Mutating a minibinder against a putative conjugal transfer protein

Our target was a putative conjugal transfer protein from an unclassified Marinobacter, possibly just one domain of it: MLKTVTTALLMFTSMHVSADYPDCASEAAAEYSVPDKVFHALVLEAQANWEGKRNHHGPMGLYDLIIPIAADGVDAPESAVRSDPCVNYQAAAWWLMNQAGGNERDIWDAVATYYHGHKERDSYPMRDRVRAIYEQL

We started from this 90-residue minibinder: MSEEEKLVKKAKELIKEAKEKLKDEKEKKQYEEYFKKIKEKAKKKGISEEEMLASGAPDVNTYILTKIKKGEKIDFDLIEQYMEEVLGIN

Co-folded model of the target and the binder:
Amino acid sequence: MLKTVTTALLMFTSMHVSADYPDCASEAAAEYSVPDKVFHALVLEAQANWEGKRNHHGPMGLYDLIIPIAADGVDAPESAVRSDPCVNYQAAAWWLMNQAGGNERDIWDAVATYYHGHKERDSYPMRDRVRAIYEQL
Amino acid sequence: MSEEEKLVKKAKELIKEAKEKLKDEKEKKQYEEYFKKIKEKAKKKGISEEEMLASGAPDVNTYILTKIKKGEKIDFDLIEQYMEEVLGIN
């Protein structure tokens, strides 16, 4: 309910939804070879469910444990990964493609690892949500 | 070989490679002590070494190495929370 109200407010205040996927998010996807539409779906899922959550930081809602790793991966300070939205997008794109294996695997398997870790599971609801968003773009 | 068995094999190779990349015996000993403590915490939660390696070891291993190379301390509570929230291990 609260997240639905937030989404409705953003749509109410802007007829142009370009702020939902800013240029630097698209640039981050390109830099790390994430298919742009996949990364767009990832950004929207993060806005809906992960941004602002405890122990999560920036527009991608990056979890505290991964921040030192991703900061090293994008050659940026940890503080920038937490507080600079464009660096936060870069860190998420890097994580998907390098730590979650997107460069070596099917992108949807990488999205599954991104949210669910490396263990084989019976279902991948977060991957499925991102894929559903992707299909509506 | 099952996908879980393949992940455990990859995780063991990553741990071996990580130790080879550390520059001196002090860093190697520090890595071993950290990993030992994490395994003990996982065992108290009823998690086998194989399950821990399959589920979390790649990300946790990378975190530990990153912290050791920076000369920073690891946050065991953060690792435990990651294992519970991401890996679904209670």

The site combined a helical patch of the target, including L65, P68, I69 and W95, with the acidic D72 and E78 nearby and loops carrying Y63, H118, K119 and R121. The binder met it mostly with helices 3, 4 and 5. All the structures and binding outcomes were computer predictions, not measurements. Each mutant was built on the best design so far, which I'll call the reference.

We began with E to R at position 51 and D to E at position 59, and the binder was predicted to grip about as tightly as before. In helix 3, residue 51 traded a salt bridge with the target's K119 for one with E120. In helix 4, residue 59 stayed against the target's W95 but lost hydrogen bonds to Q99 and H118. Gains and losses may have cancelled, and we kept neither mutation.

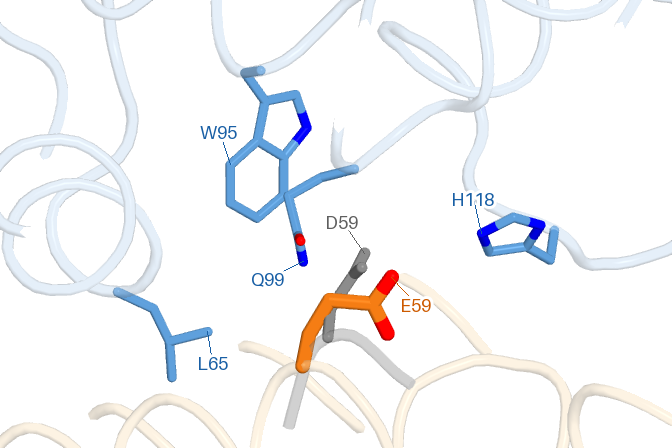
D to E at binder position 59 beside target L65, W95, Q99 and H118, with the old side chain gray, the new one orange and target residues blue. Here and below, any dashes link polar atoms that lie close in one sampled model; a bond that most other predictions lack is treated as absent in the text.

For A to V at position 18 with I to V at position 79, the computed call was a gain. Residue 18, in helix 1, had no steady target contact either way, while the shorter residue 79, in helix 5, now only grazed the target's L65. The contacts offered no clear explanation or way to divide the credit. Both valines entered the reference.

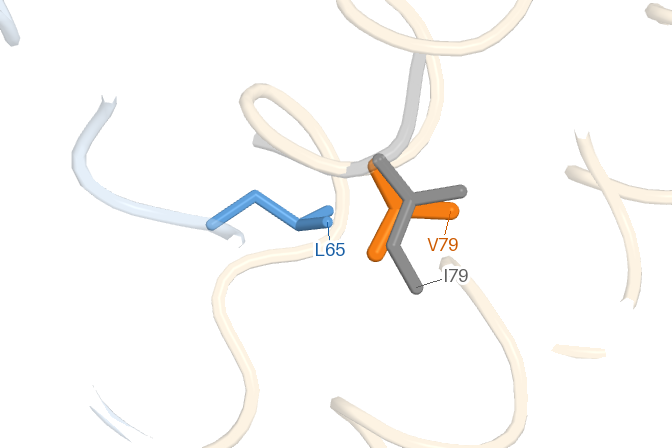
I to V at binder position 79, beside target L65.

E to R at position 72 reduced predicted binding. This loop glutamate had sat near the like-charged E78 of the target, so you might have expected a positive charge to help. But the arginine found no steady partner, and the contacts left the loss unexplained. The glutamate stayed.

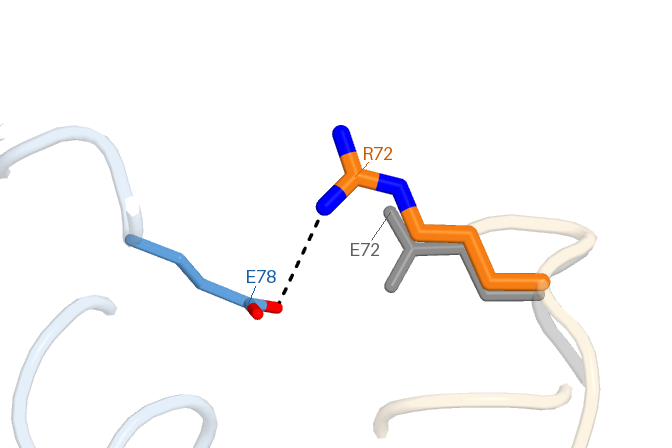
E to R at binder position 72, with target E78.

With L to I at position 78, the modelled interaction was strengthened. This helix 5 residue gave up the target's N55, stayed against Y63, D64 and L65, and added a backbone hydrogen bond to Y63. The binder's Q81 also settled against that tyrosine. Isoleucine, branching nearer the backbone, perhaps seated the helix better, and we carried it forward.

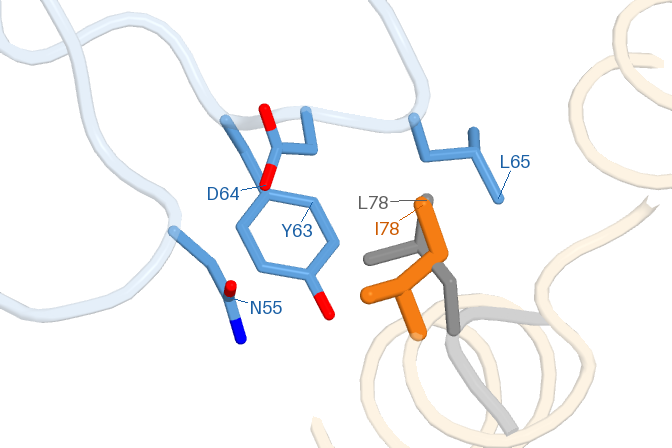
L to I at binder position 78, among target N55, Y63, D64 and L65.

After K to A at position 70, the predicted grip was about the same. Alanine removed a salt bridge from helix 4 to the target's E78, suggesting that this bridge had been worth little. The reference did not change.

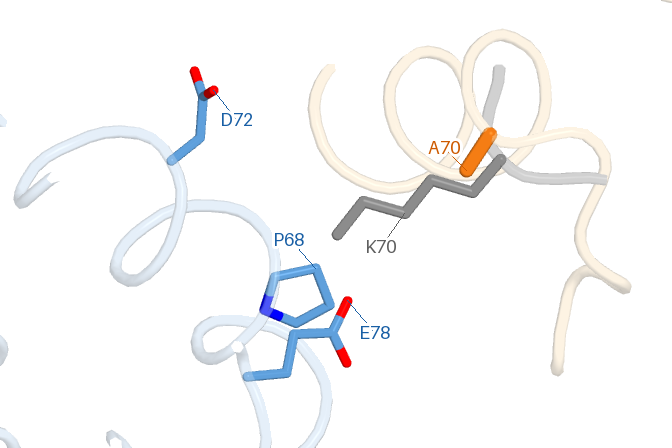
K to A at binder position 70, near target P68, D72 and E78.

Then came T to M at position 62, Y to W at position 63 and G to Q at position 88, and the computed call was a large loss. Binder T62 had rested on the target's I69, binder Y63 on L65, P68 and I69, and loop residue G88 had brushed R121. The mutant could not be placed reliably on the target. Bulkier side chains may have crowded helix 4, but no single mutation could be blamed, and all were dropped.

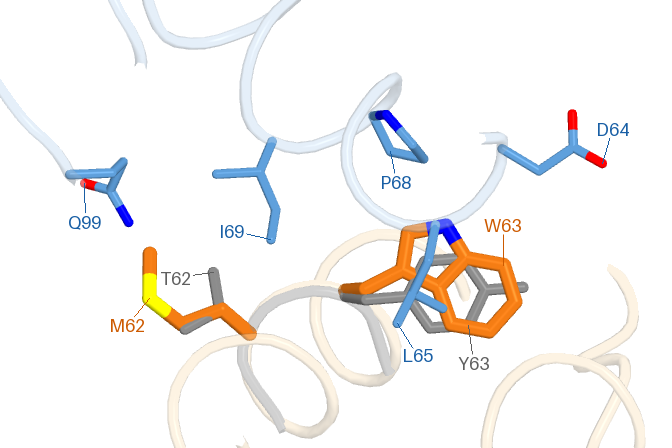
Y to W at binder position 63 and T to M at 62, with target D64, L65, P68, I69 and Q99.

K to R at position 70 boosted predicted binding. Where lysine had paired only with the target's E78, arginine bridged to both D72 and E78 and hydrogen-bonded to the backbone of P68. Its broad guanidinium group can serve several partners at once, which may be why it helped where lysine had been dispensable. R70 joined the reference.

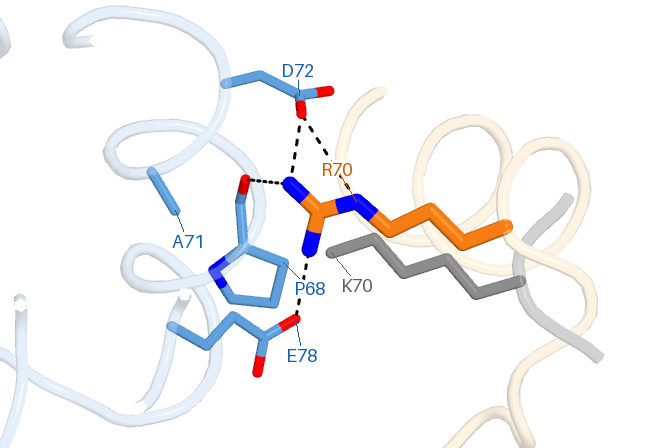
K to R at binder position 70, with target P68, A71, D72 and E78.

With S to D at position 55 and D to P at position 59, the modelled interaction was badly undermined. Residue 55, in helix 3, still lay against the target's K119 and gained hydrogen bonds to the backbone of H118 and K119. Residue 59 still touched W95, though the binder's V86 left the target's G117. Proline may have strained helix 4, or aspartate may have fitted poorly. We kept neither.

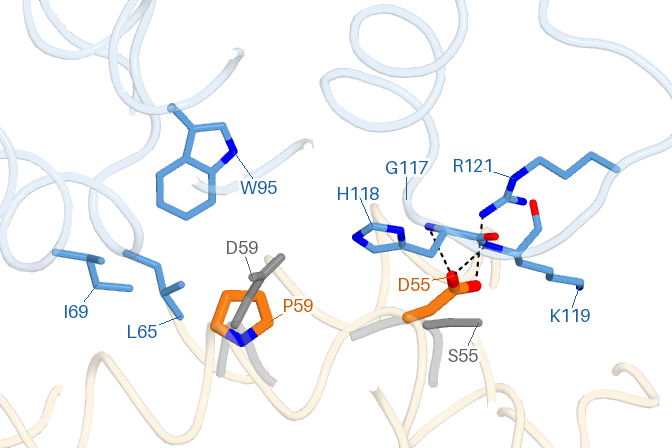
S to D at binder position 55 and D to P at 59, with target L65, I69, W95, G117, H118, K119 and R121.

After S to T at position 55 alone, the binder was expected to grip far more loosely. Both residues lay against the target's K119, so the contacts did not explain it. Taken with the aspartate mutant, this hinted at little room for anything larger than serine, which stayed.

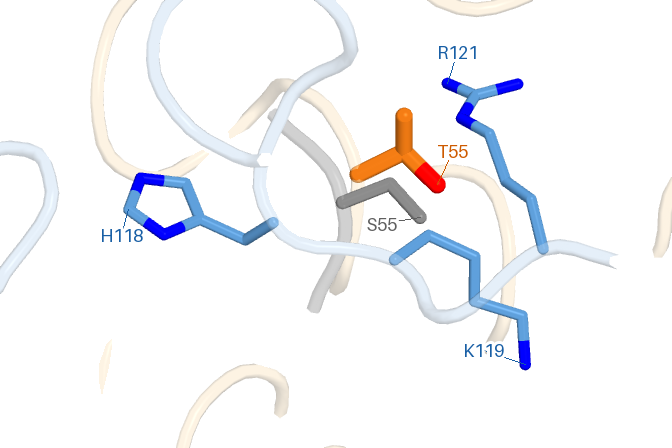
S to T at binder position 55, beside target H118, K119 and R121.

For E to P at position 51, the computed call was a loss. Glutamate had both leaned on the target's K119 and paired with its charge, whereas proline hardly reached it. Proline also lacks the backbone NH that a helix uses, so helix 3 may have suffered too. We retained glutamate.

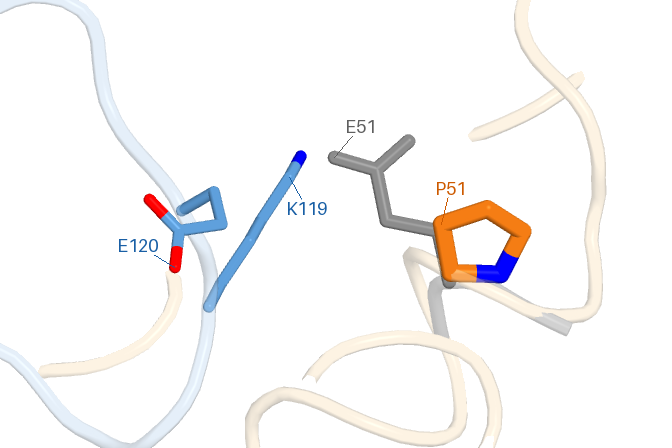
E to P at binder position 51, near target K119 and E120.

L to F at position 87 lowered predicted binding. In helix 5, either side chain only skimmed the target's K119, but the binder's neighboring V86 lost its contact with G117. The ring perhaps displaced this end of the helix without adding anything, and it was discarded.

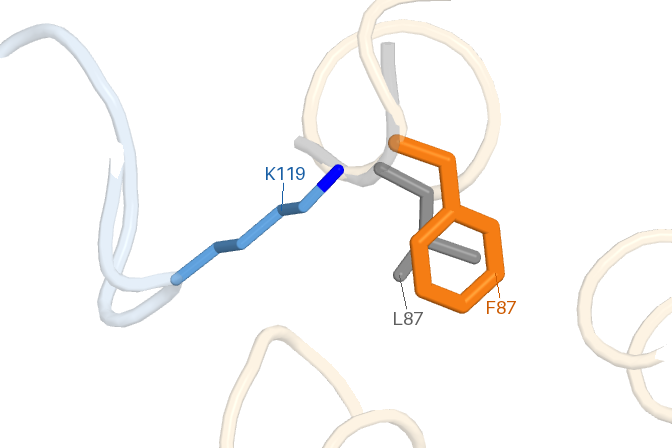
L to F at binder position 87, near target K119.

With A to D at position 54 and D to R at position 59, the modelled interaction was greatly weakened. Residue 54, in helix 3, went from grazing the target's H118 to a salt bridge with K119, and arginine reached L65 as well as W95. Meanwhile, the binder's E51 stopped packing against K119, and its I78 and Q81 lost contacts with the target's Y63. The new contacts may have come at the expense of the overall fit, so the reference stood.

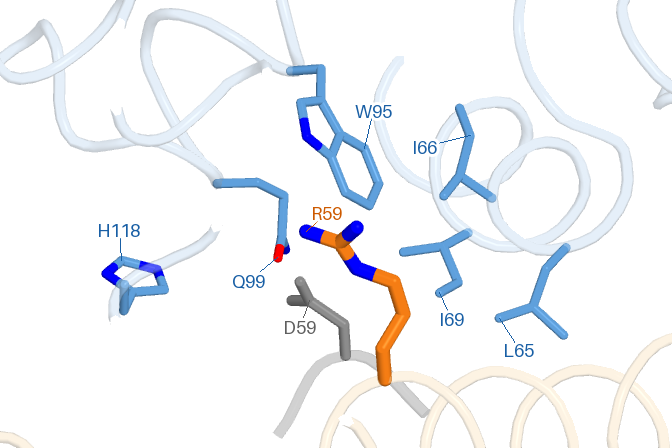
D to R at binder position 59, with target L65, I66, I69, W95, Q99 and H118.

After the reversal, I to L at position 78, the predicted grip was looser. Leucine still lay against the target's Y63, D64 and L65, but the backbone hydrogen bond to Y63 disappeared. That agreed with the earlier comparison, and isoleucine remained.

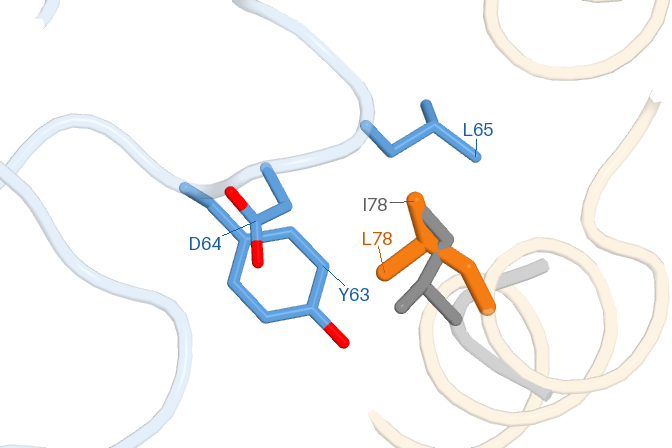
I to L at binder position 78, with target Y63, D64 and L65.

For I to L at position 78 together with Q to E at position 81, the computed call was no change. This time leucine kept the backbone bond and also touched the target's N55. Glutamate, in the same helix, preserved glutamine's hydrogen bond to the target's Y63, packed against it and added a salt bridge with R54. Since leucine alone had lost ground, glutamate apparently made up the difference. The pair was not adopted.

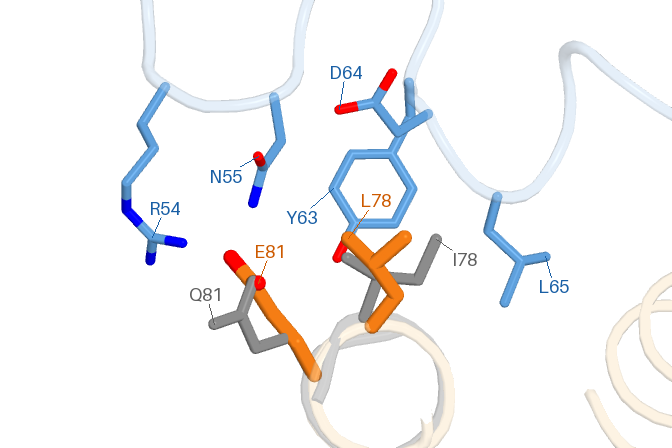
I to L at binder position 78 and Q to E at 81, with target R54, N55, Y63, D64 and L65.

L to I at position 7 sharply reduced predicted binding. Both isomers, in helix 1, rested on the target's H118. Farther off, the binder's Q81 gained a hydrogen bond to N55, but I78 lost hold of the target's Y63 and V86 came off G117. The change of shape may have shifted the whole binder. Leucine stayed.

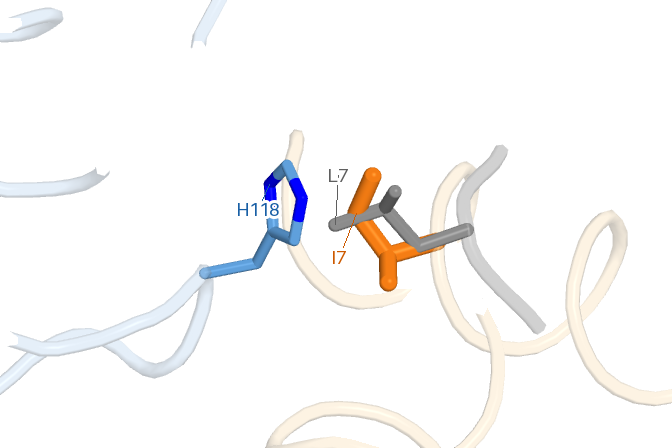
L to I at binder position 7, beside target H118.

With Y to H at position 63, Q to E at position 81 and V to Q at position 86, the modelled interaction was strengthened. Histidine kept tyrosine's contacts with the target's L65, P68 and I69 and added a hydrogen bond to the L65 backbone. E81 packed against the target's Y63 while still hydrogen-bonding to it. Q86, in helix 5, left G117 but kept a backbone bond to R121. Elsewhere, the binder's Y82 reached I66, and I78 lost its backbone bond, so that bond was evidently not essential. All three mutations were kept, with the credit undivided.

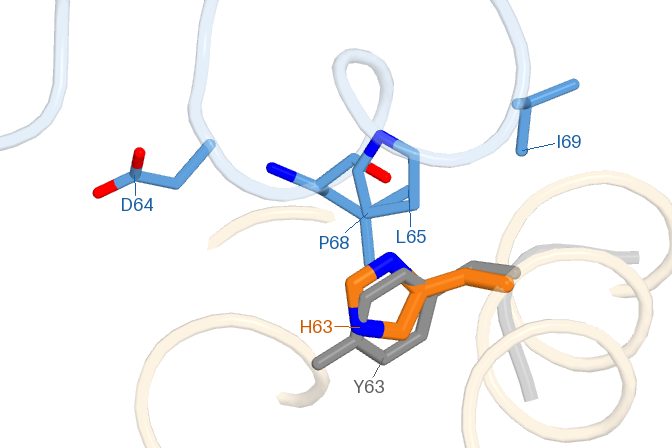
Y to H at binder position 63, with target D64, L65, P68 and I69.

That mutant was the best overall, with a confidently modelled interface and far better predicted binding than the start: MSEEEKLVKKAKELIKEVKEKLKDEKEKKQYEEYFKKIKEKAKKKGISEEEMLASGAPDVNTHILTKIKRGEKIDFDIVEEYMEEQLGIN

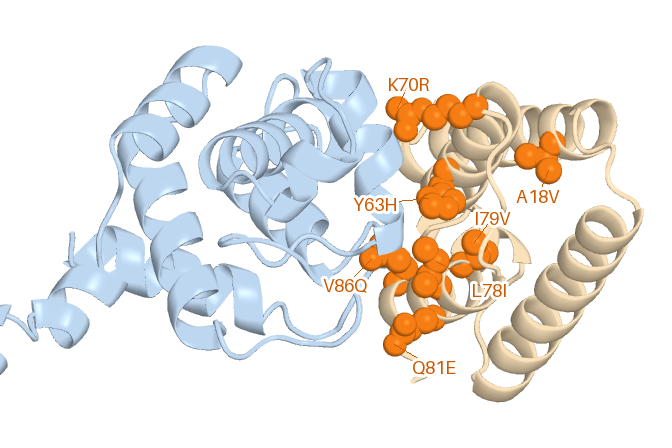
The whole final complex, with the target pale blue, the binder pale orange and side chains that differ from the start as orange spheres.

So what did this target want? The predictions favored covering its L65, P68 and I69 with the binder's T62, H63 and T66, the histidine supplying both a compact ring and a hydrogen bond. Around the target's Y63, D64 and L65, they favored isoleucine at binder position 78, alongside the aromatic Y82 and a hydrogen-bonding glutamate at 81. Facing the target's acidic D72 and E78, they favored arginine at 70, with lysines at 67 and 69 also forming salt bridges. At the target's H118 and K119, they preferred leucine at 7 and a small serine at 55, while the binder's D59 rested on W95.

The predictions argued against proline at 51, arginine at 72, phenylalanine at 87, and even the modest swaps to isoleucine at 7 or threonine at 55. Proline or arginine at 59 and extra bulk at 62 and 63 also looked risky, though these were only tested in combinations.